Mutating a minibinder against a DUF4085 family protein

The target was a DUF4085 family protein from Betaproteobacteria.

Target sequence: MKFFTLEWWQSGCEAAPEVFARYDAHLSAIQPQLPPALVEFQSAFTLHDSEVKRVFCDFDRKLLVLELDGWDMNLTHPIYYTLTFSGVSVFEQQFPKEREFEAELGDLGYWEFDISAKGTEVRMLFVSSAEFRVVFTDFAFHHVSTEA

Starting minibinder, 73 residues: MSEYERLAKEFKAKAKKAKTVREIDEAYDEFMEAYREALEAGVVDPYAIVYYSAAKPIYKQTRRALEIEEARQ

The two are predicted to dock like this:
């Protein structure tokens, strides 16, 4: 994580307007290079408090699919998200310690986009302190409202 | 400072003082209730969800430490 760091989150999100201003400036600068569906997802949906239910990885097809039990923008109504990453060159998972992980990722707290030499990058931070990093060339998503 | 930021700071202070799992659970429940009340009252802050999120890692880490301590008794 480069913008929404674990240390910042654990500090109680101090100076949140300044942190978001730096990220928003970064996001604006890279937005012309982002897949259109990723821009659409960022503008209309949130991954706050989402739980990753399934990870499907097909290395031969360079495909990664994340299925999440998530929420609407107000965190009141459940939404099931399916995120599809194509042209995947990197999928990294980092855990601080196995005992602190407790066999669960926990809730997804923050995510951030970036551009790398090989395409688009997403970094995800979980309350367990786990992080996902995906480098990909294209993105698609589905969402289905579920019963609260 | 908005009501949401104030609530998050108050929770952080209570978490530092909590001595039992019951105390941290009660403090977190109070935070969540006060957060919901502020939303229902129409208090506006573009970072409300961020201050809501700030309590969660503090709560989970504090609760886990207190669980371990209580289990050692």
């Amino acid at each position: 994580m480069k913008f929404f760091t674990l240390e910042w989150w654990q500090s109680g999100c101090e100076a949140a307007p300044e942190v978001f201003a730096r990220y928003d400036a970064h996001l604006s600068a890279i937005q012309p290079q982002l897949p259109p569906a990723l821009v659409e997802f960022q503008s209309a949906f949130t991954l706050h408090d989402s739980e990753v239910k399934r990870v499907f990885c097909d290395f031969d097809r360079k495909l990664l699919v994340l299925e999440l039990d998530g929420w609407d923008m107000n965190l009141t109504h459940p939404i099931y998200y399916t995120l599809t990453f194509s042209g995947v060159s990197v999928f990294e998972q980092q855990f601080p310690k196995e005992r602190e992980f407790e066999a669960e990722l926990g809730d997804l707290g923050y995510w951030e986009f970036d551009i790398s030499a090989k395409g688009t990058e997403v970094r995800m931070l979980f309350v367990s302190s786990a992080e996902f990093r995906v480098v990909f060339t294209d993105f698609a998503f589905h969402h289905v409202s579920t019963e609260a | 400072m908005s009501e949401y930021e104030r609530l998050a700071k108050e929770f952080k202070a209570k978490a530092k003082k909590a001595k039992t799992v019951r105390e941290i659970d009660e403090a977190y429940d109070e935070f969540m209730e006060a957060y919901r009340e502020a939303l229902e009252a129409g208090v506006v802050d573009p970072y409300a969800i961020v201050y809501y999120s700030a309590a969660k890692p503090i709560y989970k880490q504090t609760r886990r430490a207190l669980e371990i301590e209580e289990a050692r008794q």

Every structure and binding outcome described here was predicted by computation, and none was measured in an experiment.

The first variant made two mutations in the binder's third helix, P57V/Q61Y. P57 had rested against target W9 and V127, while Q61 only grazed target Q10. Computed binding went up sharply, and this variant became the incumbent, the design on which further mutations were made. V57 kept the proline's partners and added Q10, and Y61 lay against target F101 and hydrogen-bonded to the backbone of V127, although binder K56 lost its contact with V127. Replacing a proline probably steadied the helix, and the tyrosine covered more surface, but this variant could not divide the credit between them.

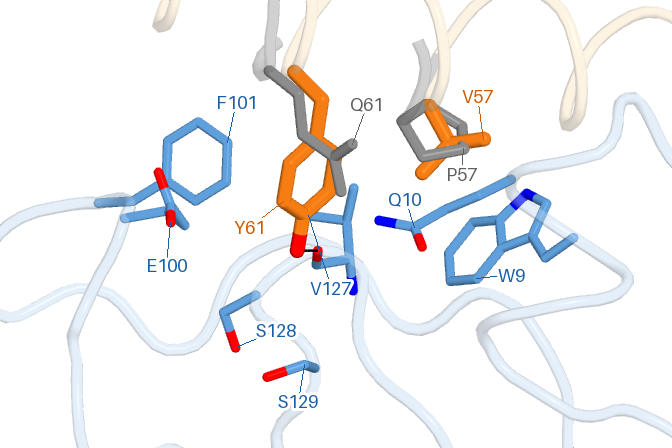
P57V/Q61Y near target W9, Q10, F101 and V127, with old side chains in gray, new ones in orange and target residues in blue. In every panel, a dashed line is a polar contact in that particular model; the description keeps to bonds found in a majority of the models.

Next came I58A/K60W. Binder I58 had only brushed target Q10 and G12, and K60 had leaned on target F101 and V127. Predicted affinity was essentially unchanged, so the incumbent stayed. A58 made no lasting contact with the target, and W60 sat against V127 and S128. Elsewhere, binder K56 gained packing against target D107, while binder K12 lost its salt bridge to target E14. The gains and losses may have cancelled.

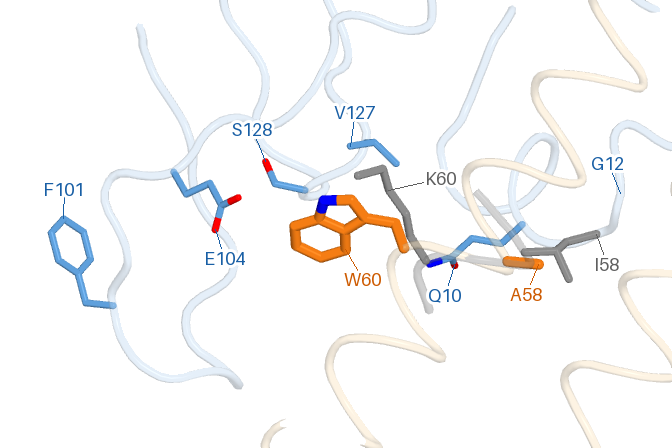
I58A/K60W with target Q10, G12, F101, V127 and S128.

S53M replaced a third-helix serine that touched and hydrogen-bonded to target Y110, and whose backbone hydrogen-bonded to target W9. Computed binding held about level, and the mutation was not kept. The methionine preserved the backbone bond and contacted target H48, G109 and Y110, while binder I49 picked up target N74. The added packing plausibly made up for the lost hydrogen bond to Y110 and did little more.

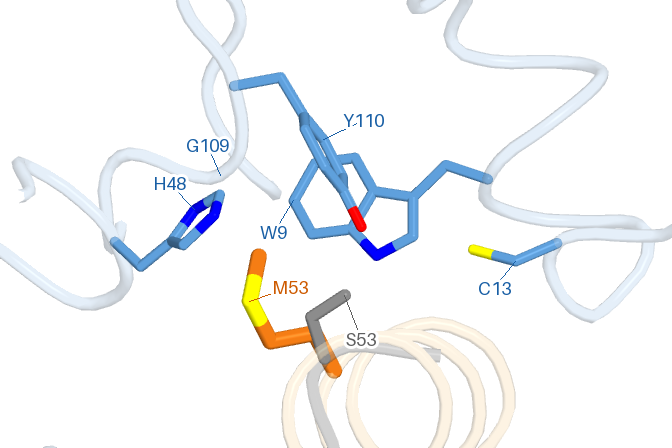
S53M among target W9, H48, G109 and Y110.

V57E put a carboxylate where the binder's valine had met target W9, Q10 and V127. Predicted affinity decreased steeply. The variant could not be placed on the target with confidence, so there were no new contacts to read. A likely cause was the cost of stripping water from a charged group between a tryptophan and a valine.

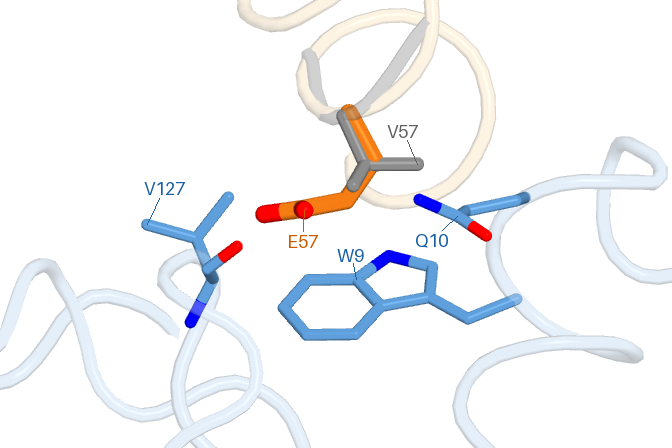
V57E laid onto the earlier design's pose, beside target W9, Q10 and V127.

Y47I/A54L changed a binder loop residue that lay against target P17 and F20, together with a third-helix alanine that sat on target G12 and C13. Computed binding went down a long way, and no reliable bound arrangement emerged. Isoleucine may have been a poor substitute for a ring against proline and phenylalanine, or leucine may have been too large for the alanine's space. Either mutation, or both, could have been responsible.

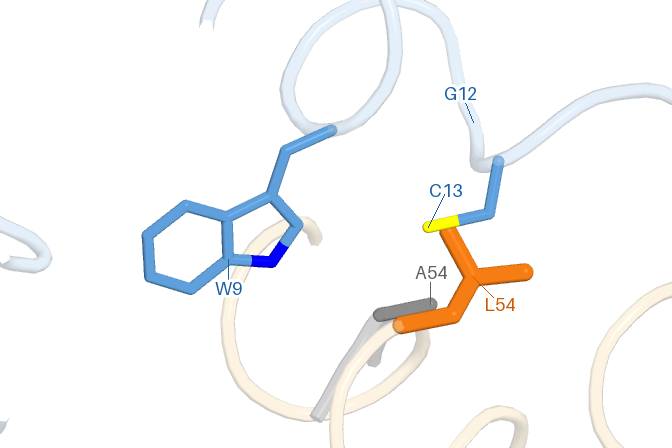
A54L beside target W9, G12 and C13.

In V50M, the residue replaced was a third-helix valine nestled against target W8, C13 and F20. The result was a large decrease in predicted affinity. M50 still touched C13 and F20, but it lost W8 and reached target H48 and Y110 instead. This hydrophobic patch seemed to suit a compact, branched side chain, and reaching new neighbours with a longer, more flexible one did not amount to a better fit.

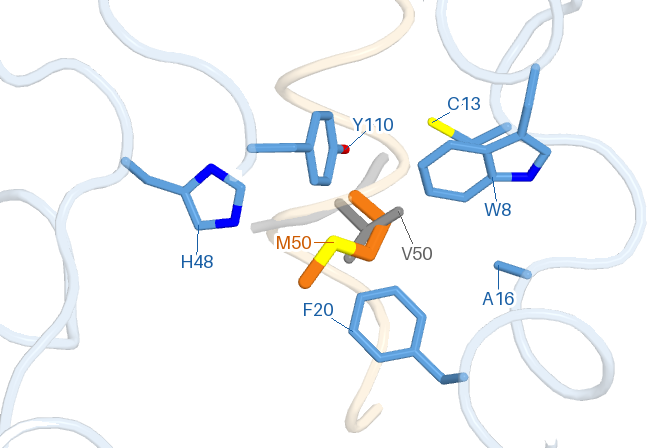
V50M with target W8, C13, F20, H48 and Y110.

V57F/Y61Q enlarged the binder valine that contacted target W9, Q10 and V127, and restored glutamine where tyrosine had touched target F101 and bonded to the V127 backbone. Computed binding stayed about the same, leaving the incumbent in place. F57 kept the valine's partners and added target L6, while Q61 held the backbone bond without the F101 contact. The salt bridge from binder K12 to target E14 was lost. This variant differed from the starting design only at position 57 yet matched the incumbent, which suggested that replacing the proline had been an important part of the earlier gain.

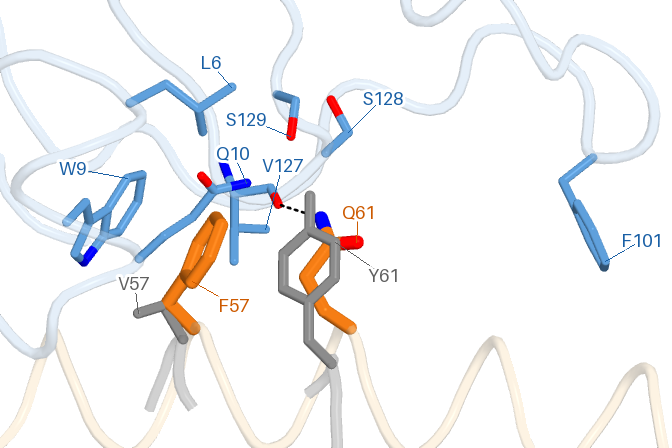
V57F/Y61Q near target L6, W9, Q10, F101 and V127.

A54S/Y61K altered the binder alanine lying on target G12 and C13 and the tyrosine that engaged target F101 and the V127 backbone. Predicted affinity decreased greatly, and the binder's position on the target became uncertain. Both mutations put more polar groups where there had been close packing, which may have been costly, but their separate effects could not be read from this pair.

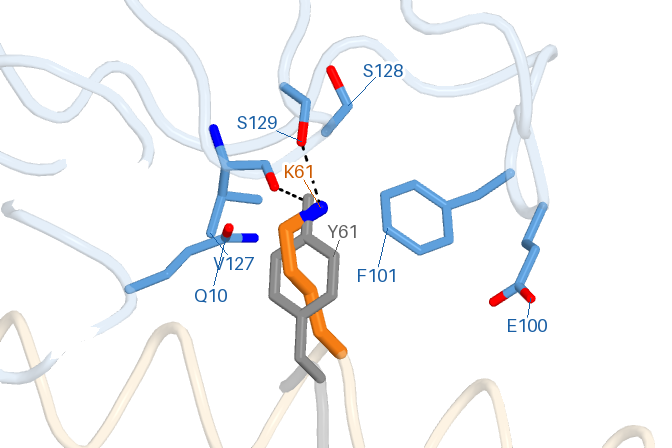
Y61K with target Q10, E100, F101 and V127.

Y61L changed that binder tyrosine alone, with its F101 contact and its hydrogen bond to the target backbone at V127. Computed binding went down. Leucine touched target Q10 and F101 but could offer no side-chain hydrogen bond, and binder K12 again lost its salt bridge to target E14. The missing ring, the missing hydroxyl or a small shift of the binder could each have contributed.

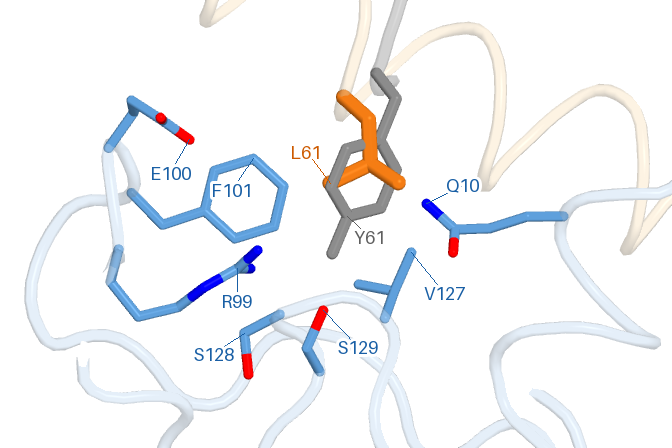
Y61L beside target Q10, F101 and V127.

A54S on its own added a hydroxyl to the binder alanine facing target G12 and C13. Predicted affinity decreased, though less than when Y61K had accompanied it. Serine touched the same target residues, so the contacts did not explain the loss. One possibility was that the hydroxyl sat in a tight spot with no hydrogen-bonding partner.

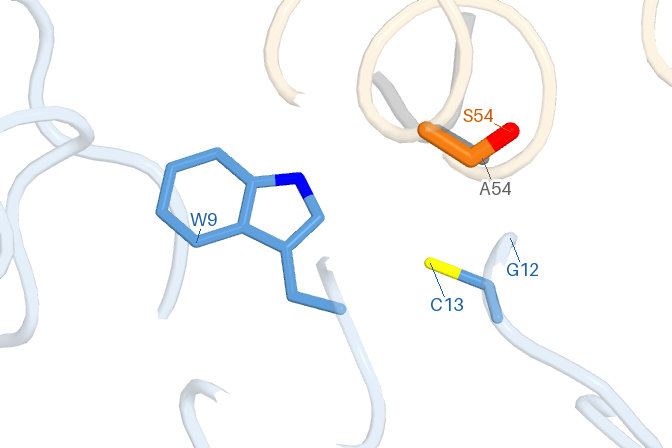
A54S next to target W9, G12 and C13.

With S53Y, an aromatic ring replaced the binder serine that bonded to target Y110 and, through its backbone, to target W9. Computed binding went down heavily, and no trustworthy complex was predicted. Since methionine had been tolerated here, the lost serine hydroxyl was unlikely to be the whole reason. A flexible chain could probably bend into space that a broad, rigid ring could not enter.

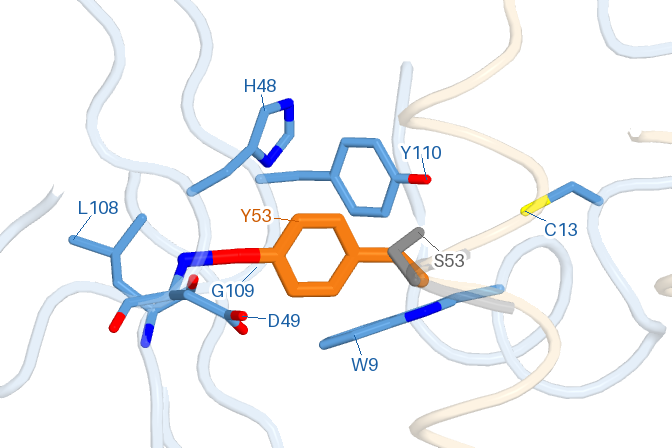
S53Y among target W9, H48, D49, G109 and Y110.

A54I placed a branched hydrophobic side chain where the binder's methyl group had met target G12 and C13. There was a large decrease in predicted affinity, with no dependable placement of the binder. Together with the serine and leucine variants, this pointed to a shortage of room. The helix appeared to pass so close to the target's loop at G12 that even a nonpolar addition got in the way.

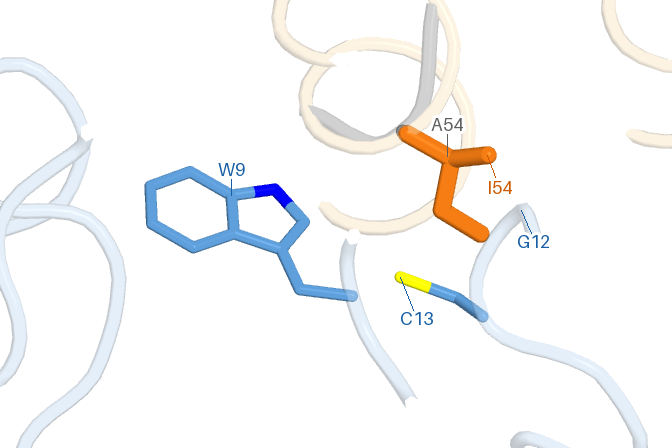
A54I laid onto the earlier design's pose, with target W9, G12 and C13.

K60Y exchanged the third-helix lysine that lay along target F101 and V127. Computed binding went up, and the variant became the incumbent, now carrying P57V/K60Y/Q61Y. Y60 rested against target V127 and S128 and hydrogen-bonded to target E104. Tyrosine may have suited this spot by combining a flat packing surface with a polar tip. Tryptophan had made similar packing contacts without that bond and without a gain, although I58A clouded the comparison.

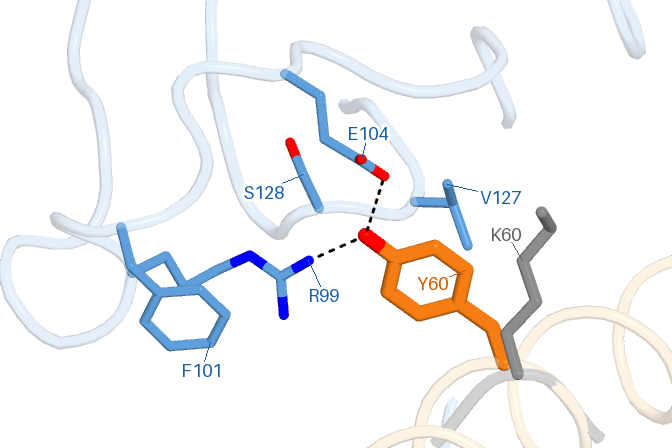
K60Y near target F101, E104, V127 and S128.

V57F was then made alone on the new incumbent, where the binder's valine still contacted target W9, Q10 and V127. Predicted affinity decreased. The phenylalanine touched target L6, W9 and Q10, but this time it lost V127. It had been tolerated alongside binder K60 and Q61, so the tyrosines now at both positions may have left too little room for another ring near V127.

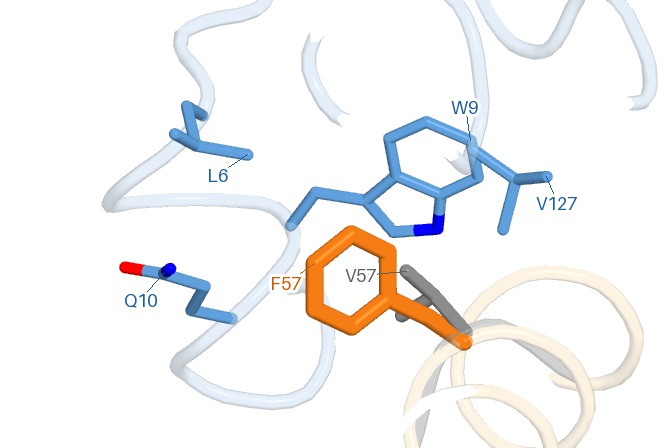
V57F with target L6, W9, Q10 and V127.

I49Q/Y52M changed the early part of the third helix. Binder I49 had contacted target H48 and L75, and Y52 had lain against target D49 and L75 while hydrogen-bonding to D49. Computed binding went down. Q49 kept L75 and bonded to the backbone of target M73, but M52 found no stable contact, and binder K56 lost its packing against target D49. The new hydrogen bond apparently did not repay these losses, though neither mutation was tested alone.

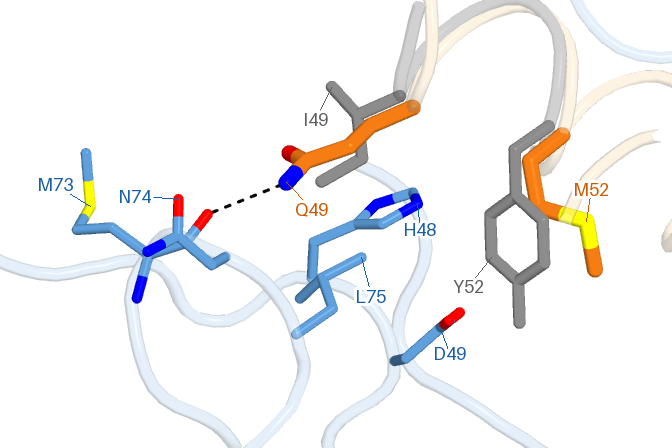
I49Q/Y52M beside target H48, D49, M73 and L75.

Y51W replaced a third-helix tyrosine that only skimmed target G12, C13, A16 and P17. Predicted affinity increased, and the mutation was carried forward in a new incumbent. W51 settled against C13 and A16. The larger indole probably bridged a gap that tyrosine had left, turning a glancing approach into real packing against small, nonpolar target side chains.

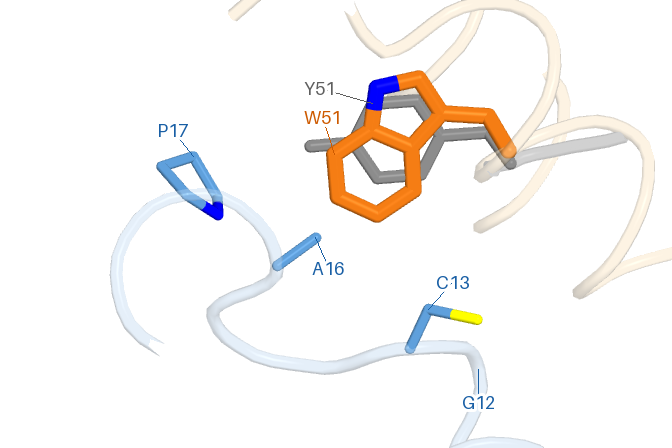
Y51W with target G12, C13, A16 and P17.

K12Q altered the binder's first helix, where the lysine hydrogen-bonded to the backbone of target S11. Computed binding hardly moved, and the incumbent was retained. Q12 made only light contact with target S11 and G12. The lysine's hydrogen bond therefore seemed to be worth little, as is common for polar contacts that compete with water.

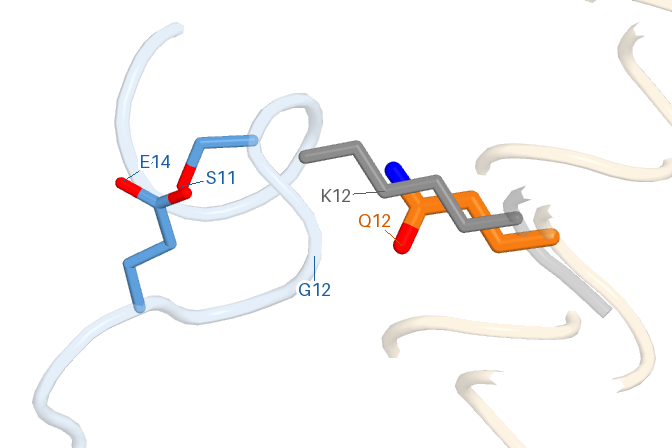
K12Q near target S11, G12 and E14.

Y61F removed the hydroxyl from a binder tyrosine that, in this incumbent, lay against target Q10 and hydrogen-bonded to the target backbone at V127, S128 and S129. Predicted affinity was about the same, so the tyrosine stayed. F61 kept the Q10 contact without those bonds, and binder S53 gained a hydrogen bond to target W9. Given that leucine had done worse on an earlier incumbent, the ring may have mattered more than the hydroxyl, although the new bond at S53 could also have compensated.

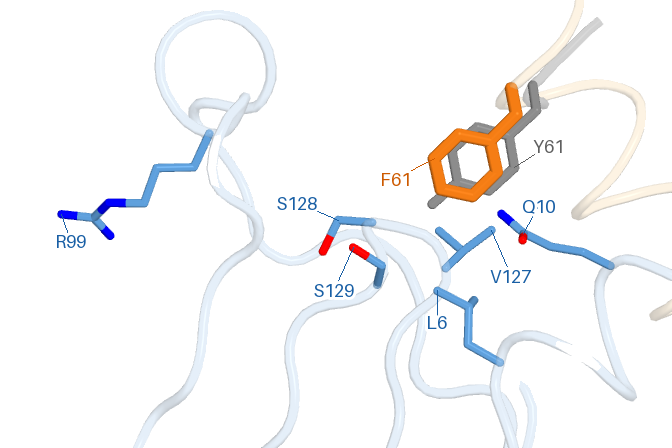
Y61F beside target Q10, V127, S128 and S129.

The best design overall carried Y51W/P57V/K60Y/Q61Y. Its computed binding was far above that of the starting design, and its interface was predicted with confidence.

Final sequence: MSEYERLAKEFKAKAKKAKTVREIDEAYDEFMEAYREALEAGVVDPYAIVWYSAAKVIYYYTRRALEIEEARQ

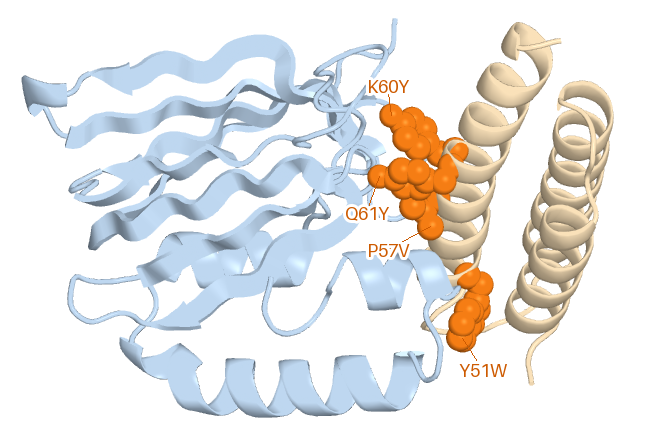
The whole final complex, with the target in pale blue, the binder in pale orange and the side chains that differ from the start as orange spheres.

Taken together, the predictions favored a binder that laid its third helix along the target with compact side chains in the middle. Binder position 54 did best as alanine against target G12 and C13, and position 50 preferred valine to methionine against target W8, C13 and F20. Binder position 53 accepted serine or flexible methionine beside target Y110. At binder position 57, facing target W9, Q10 and V127, the predictions favored a hydrophobic replacement for proline, with valine more dependable than phenylalanine.

Around that centre they favored aromatic residues: binder W51 against target C13 and A16, Y60 against target V127 and S128, and tyrosine or phenylalanine at 61 against target Q10. The bond from Y60 to target E104 was absent from the final complex, so packing looked like its more lasting role. Also retained were binder Y47 on target P17 and F20, and binder I49 and Y52 on the target patch formed by H48, D49 and L75, though these were only mutated in pairs. Binder K56 formed salt bridges with target D49 and D107, and binder R64 touched target F101, but neither was varied. The lysine at binder position 12 appeared dispensable.

The changes to avoid in the binder, according to the predictions, were growth beyond alanine at 54, methionine at 50, tyrosine at 53, a negative charge at 57 and leucine at 61. Extra bulk was best spent on the flanking positions, where a ring could reach more of the target without crowding the close-fitting centre.